A tryptophan on a strand, near a cluster of isoleucines, marks this site on an antibiotic biosynthesis monooxygenase from Bacillales. The binder is a nanobody. Every structure here, and every gain, loss or lack of effect, is estimated by computation rather than measured.

Target: MFVKIYQYRIQPNKEEEYLEIQEKAAAIYAKHIDLKSVHIIYNANHSKWIQITWFKDEESYNRGIKLVNKEIERKKDLWQAFQSVLESRN

Starting nanobody: QVQLQESGGGLVQPGGSLRLSCAASGSVSSILAMGWYRQPPGKQREWVATIVDEDITLYADSVKGRFAISRDNAKNTVYLQMNDLKPEDTAVYYCNAITERGGSWGQGTQVTVSS

Here is the predicted structure of the unmutated complex.
Amino acid sequence: MFVKIYQYRIQPNKEEEYLEIQEKAAAIYAKHIDLKSVHIIYNANHSKWIQITWFKDEESYNRGIKLVNKEIERKKDLWQAFQSVLESRN
Amino acid sequence: QVQLQESGGGLVQPGGSLRLSCAASGSVSSILAMGWYRQPPGKQREWVATIVDEDITLYADSVKGRFAISRDNAKNTVYLQMNDLKPEDTAVYYCNAITERGGSWGQGTQVTVSS
């Protein structure tokens, strides 16, 4: 089992948009990598969103991640939408 | 690099308790999550529990309600409180730290649950 963890700070009024973007991204991952589960959790104590993603193994992830990245590059609107919901900080 | 050192394993009777510790050192600021895996005799390593920050916890179904993971961020140490131990919990327990670049593993500590 191979686990990836991501953490993001999301603008206060953009949480629904963030979650919709995460659904679209998860569908792209699931096409190319053996995705077992995705947990998306808000940590109020640290004001951040945590994504915990479970893959079958690292080999499957390493083979498929290039295809995922190519598809995301073609979907510039998805990438731009994701950047637009991140909290800007120095 | 993150180095992990487990401790607290041993021999215990069924129904007993143990507390495992895992101290992290090195590039500890790069750690996103810590957790425990176990390898039963003759079986593959399986996930037990994960903690993110000090308070977001996830458990395998087989240990939910009996095991509790916790973290002391000041000491960079993760604990696994194991209660109501069963013979099926016999395994080498491995600490794991997850970073953006990959994971680090400890060398393991033996837990044996036997009469």
């Amino acid at each position: 089992m191979f686990v990836k963890i991501y953490q993001y700070r999301i603008q206060p009024n953009k949480e629904e948009e963030y979650l919709e973007i995460q659904e679209k991204a998860a569908a792209i991952y699931a096409k190319h990598i053996d995705l077992k589960s995705v947990h998306i959790i808000y940590n109020a104590n640290h004001s951040k969103w945590i994504q915990i993603t479970w893959f079958k193994d690292e080999e499957s992830y390493n083979r498929g991640i290039k295809l995922v990245n190519k598809e995301i590059e073609r979907k510039k609107d998805l990438w731009q939408a994701f950047q637009s919901v991140l909290e800007s900080r120095n | 690099q993150v180095q992990l050192q487990e401790s607290g394993g041993g021999l215990v009777q069924p129904g007993g308790s143990l507390r495992l510790s895992c101290a992290a050192s090195g590039s500890v600021s790069s750690i996103l999550a810590m957790g425990w895996y176990r390898q039963p005799p003759g079986k593959q390593r399986e996930w037990v529990a994960t903690i993110v920050d000090e308070d977001i916890t996830l458990y395998a179904d087989s240990v939910k309600g009996r095991f509790a993971i916790s973290r002391d961020n000041a000491k960079n140490t993760v604990y696994l409180q194991m209660n109501d131990l069963k013979p099926e919990d016999t395994a080498v327990y491995y600490c794991n730290a997850i970073t953006e670049r990959g994971g680090s593993w400890g060398q393991g500590t033996q837990v044996t649950v036997s009469s």

Residues are numbered sequentially along each chain, not by an antibody scheme. Each design changes the nanobody and is compared with the parent sequence, the best one so far.

## Positions 55 and 56

Problem: What do serine in place of Asp55 and asparagine in place of Ile56 do?

Solution: They are predicted to impair binding. In the parent's CDR2 loop, Asp55 hydrogen-bonds to target Asn45, and Ile56 rests against target Ile41 and Asn43. The design cannot be placed reliably, perhaps because it gives up both a charge and a nonpolar surface.

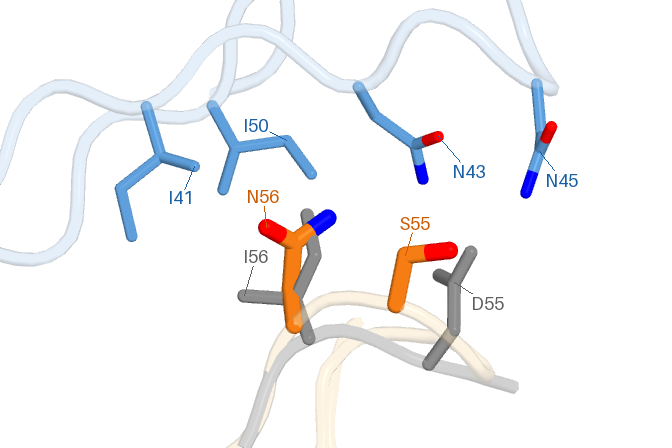
Ser55 and Asn56 on the parent's pose near target Ile41, Asn43 and Asn45, with old side chains gray, new ones orange and target residues blue. Only one of the repeated predictions is pictured each time, with dashes for its possible hydrogen bonds; some don't hold up in repeat predictions, and the text doesn't count them.

## Positions 52, 56 and 100

Problem: What about isoleucine in place of Val52, asparagine in place of Ile56 and lysine in place of Glu100?

Solution: The calculation disfavors them. Val52 originally meets target Ile50, while Glu100 in CDR3 only grazes target Lys4. No dependable pose emerges, and polar Asn56 is again a suspect.

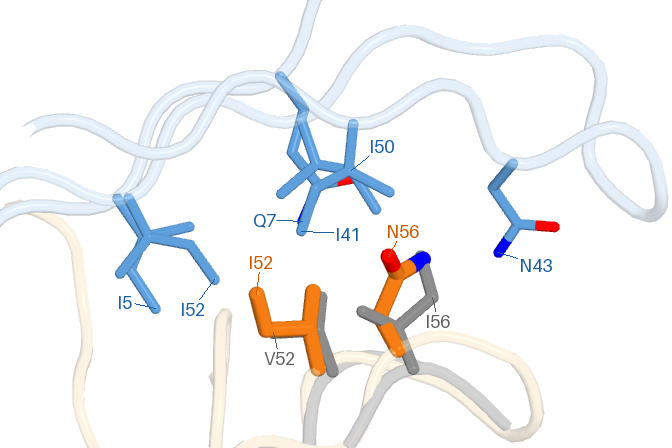
Ile52 and Asn56 on the parent's pose, near target Ile41 and Ile50.

## Positions 53, 54 and 56

Problem: How do alanine in place of Asp53, serine in place of Glu54 and asparagine in place of Ile56 fare?

Solution: Binding is predicted to suffer. Asp53 normally hydrogen-bonds to target Asn43 and forms a salt bridge with target Lys48, while Glu54 hydrogen-bonds to target His46. Removing both acids may help explain the uncertain pose.

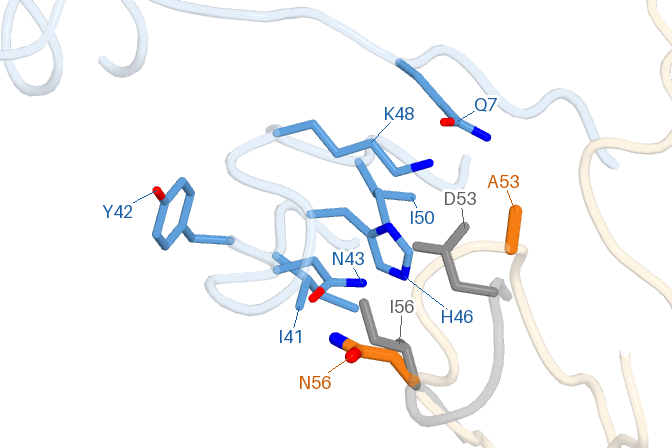
Ala53 and Asn56 on the parent's pose, near target Asn43, His46 and Lys48.

## Positions 56 and 58

Problem: What follows from methionine in place of Ile56 and lysine in place of Leu58?

Solution: This pair is disfavored by the calculation. Leu58 lightly brushes target His39 and Ile52 in the parent. The new pose is unresolved, but flexible methionine and charged lysine may suit the target's isoleucines poorly.

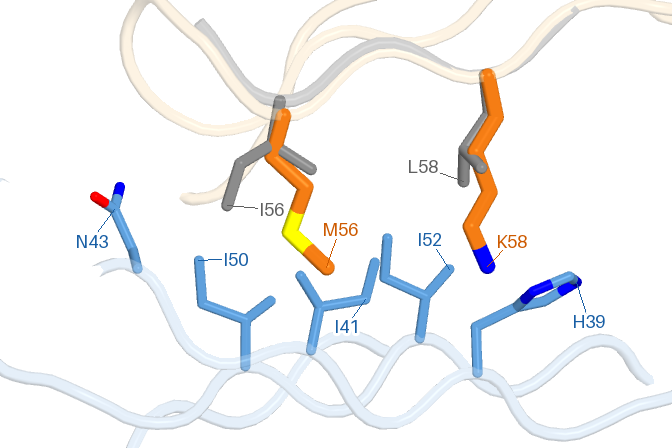
Met56 and Lys58 on the parent's pose, near target His39, Ile41 and Ile52.

## Positions 55 and 56

Problem: What happens with tyrosine in place of Asp55 and valine in place of Ile56?

Solution: The changes are predicted to impair binding, and no trustworthy pose results. Valine offers target Ile41 less surface, and tyrosine may be too bulky to reproduce the bond to target Asn45.

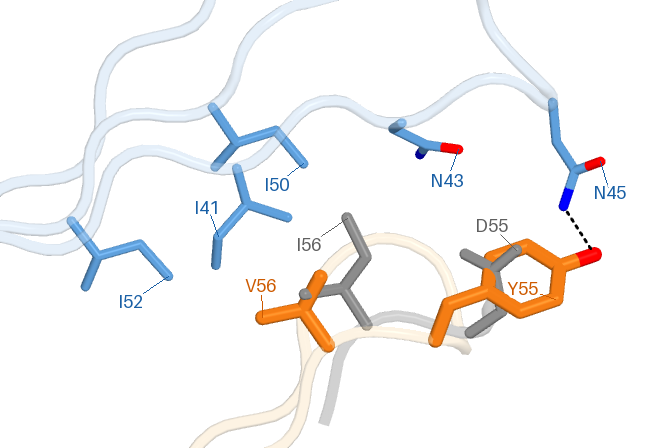
Tyr55 and Val56 with target Ile41, Asn43 and Asn45.

## Positions 53 and 55

Problem: What do asparagine in place of Asp53 and serine in place of Asp55 do?

Solution: The calculation goes against them, leaving the pose in doubt. Both can still hydrogen-bond, but neither can form a salt bridge with target Lys48, so the loop's charge may matter.

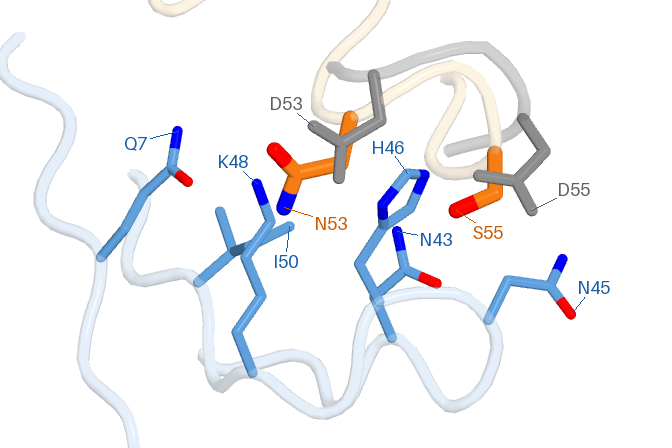
Asn53 and Ser55 on the parent's pose, near target Asn45 and Lys48.

## Positions 52, 55 and 56

Problem: How about isoleucine in place of Val52, lysine in place of Asp55 and alanine in place of Ile56?

Solution: Predicted binding is impaired, so the starting sequence remains the parent. The design finds no convincing pose. Lysine reverses the charge beside target Asn45, and alanine is probably too short to cover target Ile41.

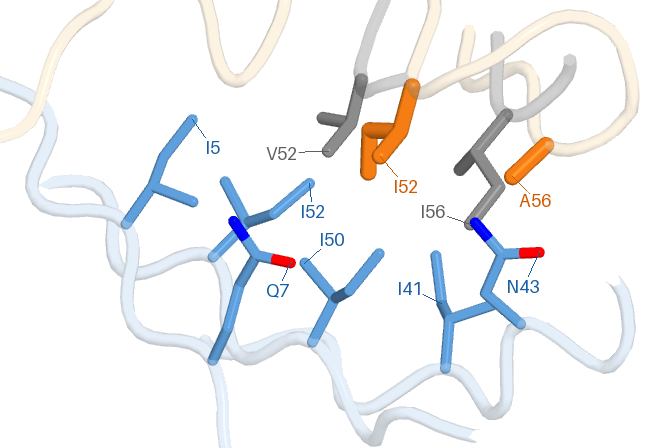
Ile52 and Ala56 with target Ile41, Asn43 and Ile50.

## Positions 33 and 53

Problem: What comes of aspartate in place of Ala33 and histidine in place of Asp53?

Solution: They are predicted to improve binding, and both enter the parent sequence. In CDR1, Asp33 lies against target Ile5, which alanine hardly reaches. His53 gives up the salt bridge but keeps the bond to target Asn43 and adds one to target Gln7.

Nanobody Thr50 now meets target Ile5 as Ile98 leaves it, and framework Tyr37 and Trp47 hydrogen-bond to the backbone of target Val3 and Met1. The gain may reflect this wider resettling.

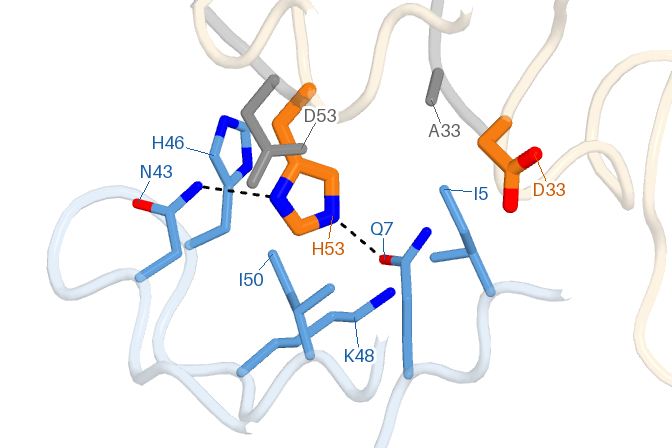
Asp33 and His53 with target Ile5, Gln7 and Asn43.

## Positions 52 and 98

Problem: What is the effect of isoleucine in place of Val52 and serine in place of Ile98?

Solution: The calculation favors the pair, which is carried forward. Val52 in this parent leans on target Ile5, whereas the larger isoleucine spans target Ile5, Ile50 and Ile52, though His53 leaves target Ile50. Position 98 makes no lasting contact either way, so fuller nonpolar packing is a plausible, though unisolated, cause.

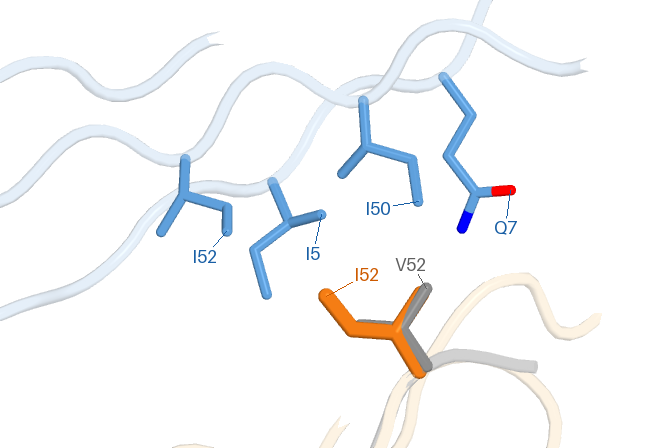
Nanobody Ile52 with target Ile5, Ile50 and Ile52.

## Positions 32 and 55

Problem: How do phenylalanine in place of Leu32 and histidine in place of Asp55 fare?

Solution: They are predicted to impair binding severely. The parent's Leu32 backbone hydrogen-bonds to target Gln7, and Asp55 to target Asn43 and Asn45. Neither replacement holds a stable contact, suggesting that the rings are poorly accommodated.

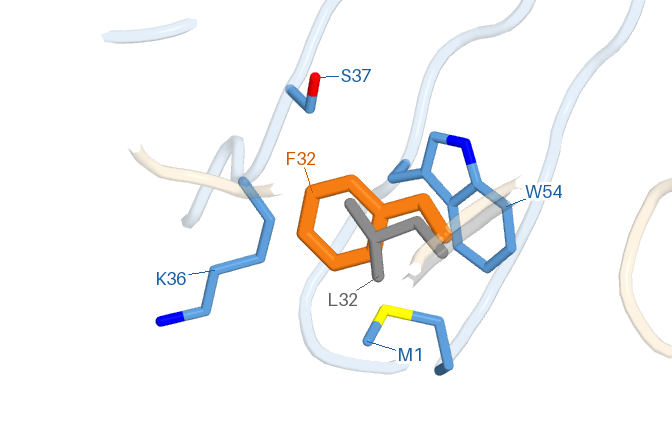
Phe32 near target Met1, Lys36 and Trp54, with the parent laid onto the new pose.

## Positions 54 and 56

Problem: What about aspartate in place of Glu54 and alanine in place of Ile56?

Solution: The calculation strongly disfavors them and yields no reliable pose. Aspartate keeps the charge facing target His46, so the likelier cost is losing isoleucine's packing against target Asn43.

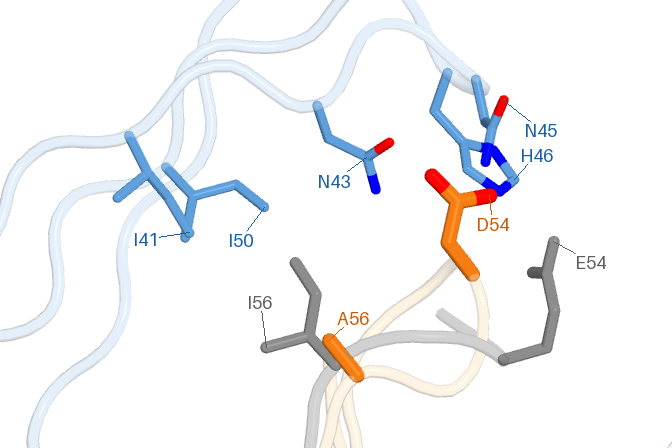
Asp54 and Ala56 on the parent's pose, near target Asn43 and His46.

## Positions 53 and 55

Problem: What follows from isoleucine in place of His53 and glycine in place of Asp55?

Solution: Impaired binding is predicted. Neither new side chain can hydrogen-bond, and the bonds from these positions to target Gln7, Asn43 and Asn45 disappear. Glu54 gains a salt bridge with target Lys48, apparently too little to compensate.

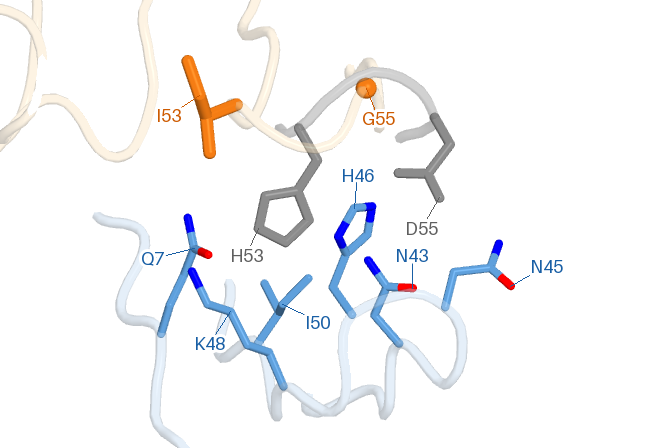
Ile53 and Gly55 with target Gln7, Asn43 and Asn45.

## Positions 33 and 54

Problem: What do valine in place of Asp33 and histidine in place of Glu54 do?

Solution: Predicted binding falls sharply. The parent's acids contact target Ile5 and His46, respectively. Valine might seem a natural partner for isoleucine, but without a credible pose the contacts cannot explain the loss.

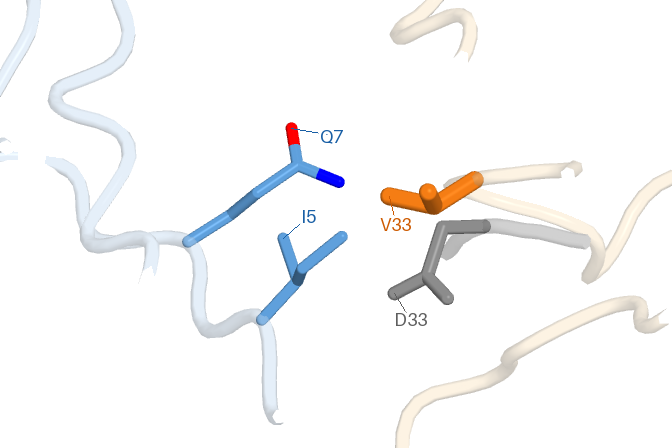
Val33 with target Ile5 and Gln7.

## Positions 33 and 53

Problem: What happens with phenylalanine in place of Asp33 and tryptophan in place of His53?

Solution: They are heavily disfavored by the calculation. Phe33 still touches target Ile5, and Trp53 spreads over target Asn43, His46, Lys48 and Ile50. However, histidine's hydrogen bonds vanish, as does the one from Asp55 to target Asn43. Bulk seems a poor substitute for polar pairing.

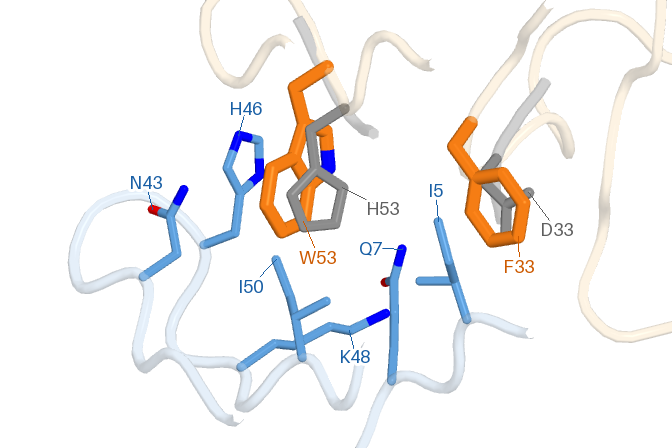
Phe33 and Trp53 with target Ile5, Asn43, His46 and Lys48.

## Positions 33 and 52

Problem: How about glycine in place of Asp33 and phenylalanine in place of Ile52?

Solution: These are predicted to impair binding greatly, and the placement becomes uncertain. Glycine has no side chain to offer target Ile5, and a rigid ring may not fit among the target's isoleucines.

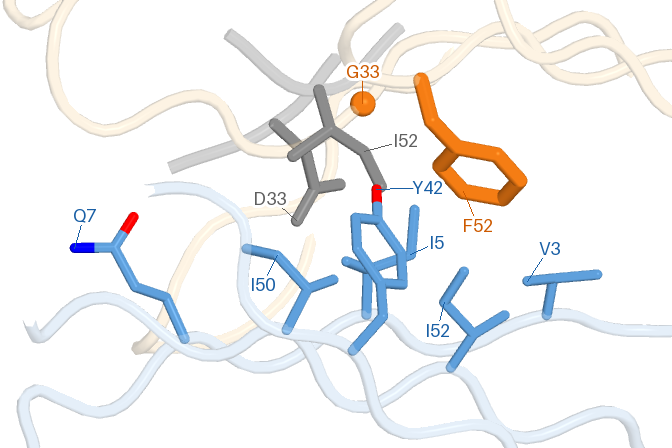
Gly33 and Phe52 on the parent's pose, near target Ile5, Ile50 and Ile52.

## Positions 50, 53 and 54

Problem: What comes of serine in place of Thr50, aspartate in place of His53 and aspartate in place of Glu54?

Solution: The trio is predicted to improve binding and joins the parent sequence. Asp53 trades the bonds to target Gln7 and Asn43 for a restored salt bridge with target Lys48. Asp54 keeps the bond to target His46, while Ser50 loosens the contact with target Ile5. Charge pairing may be responsible, though no change is tested alone.

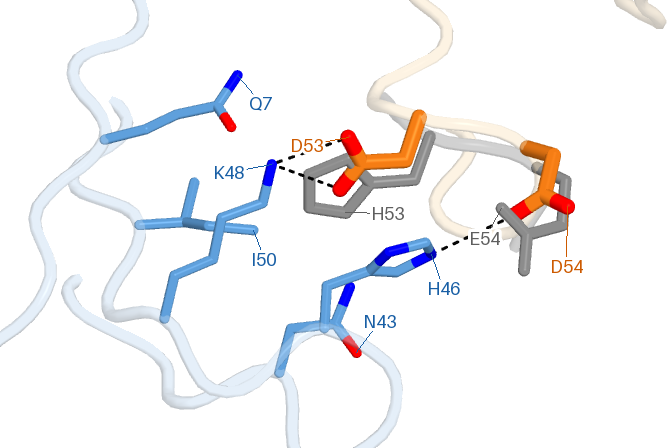
Asp53 and Asp54 with target His46 and Lys48.

## Positions 32 and 58

Problem: What is the effect of threonine in place of Leu32 and tryptophan in place of Leu58?

Solution: The calculation disfavors them. Thr32 preserves the backbone bond to target Gln7, and Trp58 extends leucine's contact with target Ile52 to target His39 and Trp54. Yet nanobody Glu100 loses its salt bridge with target Arg89, which may outweigh the added packing.

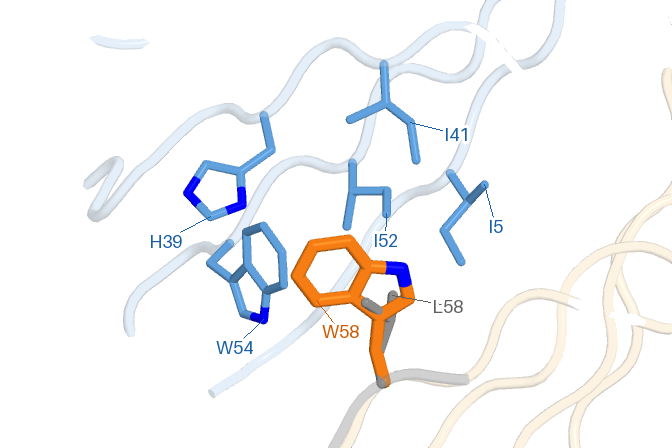
Trp58 with target His39, Ile52 and Trp54.

## What the target wants

The best design carries Asp33, Ser50, Ile52, Asp54 and Ser98. It is predicted to bind far better than the start, with moderate confidence in its interface.

Final nanobody: QVQLQESGGGLVQPGGSLRLSCAASGSVSSILDMGWYRQPPGKQREWVASIIDDDITLYADSVKGRFAISRDNAKNTVYLQMNDLKPEDTAVYYCNASTERGGSWGQGTQVTVSS

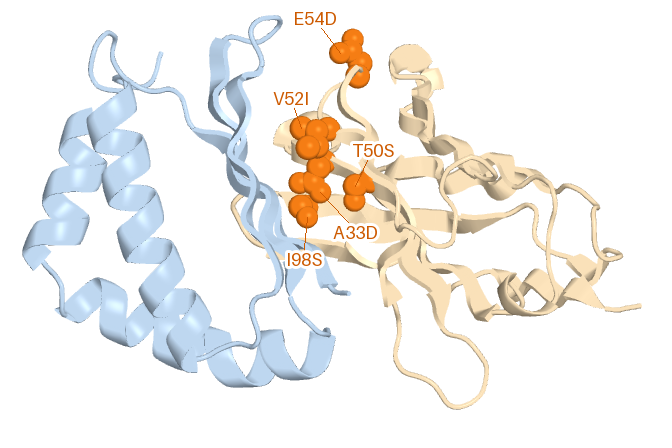
The final complex, target pale blue and nanobody pale orange, with changed side chains as orange spheres.

The predictions favor aliphatic side chains on the target's strands: nanobody Ile52 against target Ile5, Ile50 and Ile52, with Ile56 against target Asn43 and Leu58 against target Ile52. Beside them, aspartates at 53, 54 and 55 suit target Lys48, His46, Asn43 and Asn45, although histidine also serves at 53. In CDR1, Asp33 meets target Ile5 and the Leu32 backbone bonds to target Gln7.

Framework Tyr37 and Trp47 hold the target's first residues, with Trp47 also against target Trp54. Nanobody Arg45 and Glu100 form salt bridges with target Glu58 and Arg89.

The calculation disfavors every design that replaces Asp55 or Ile56, or puts a large aromatic at 32, 33, 52, 53 or 58. Because changes always come in groups, these are patterns to avoid rather than proven effects of single residues.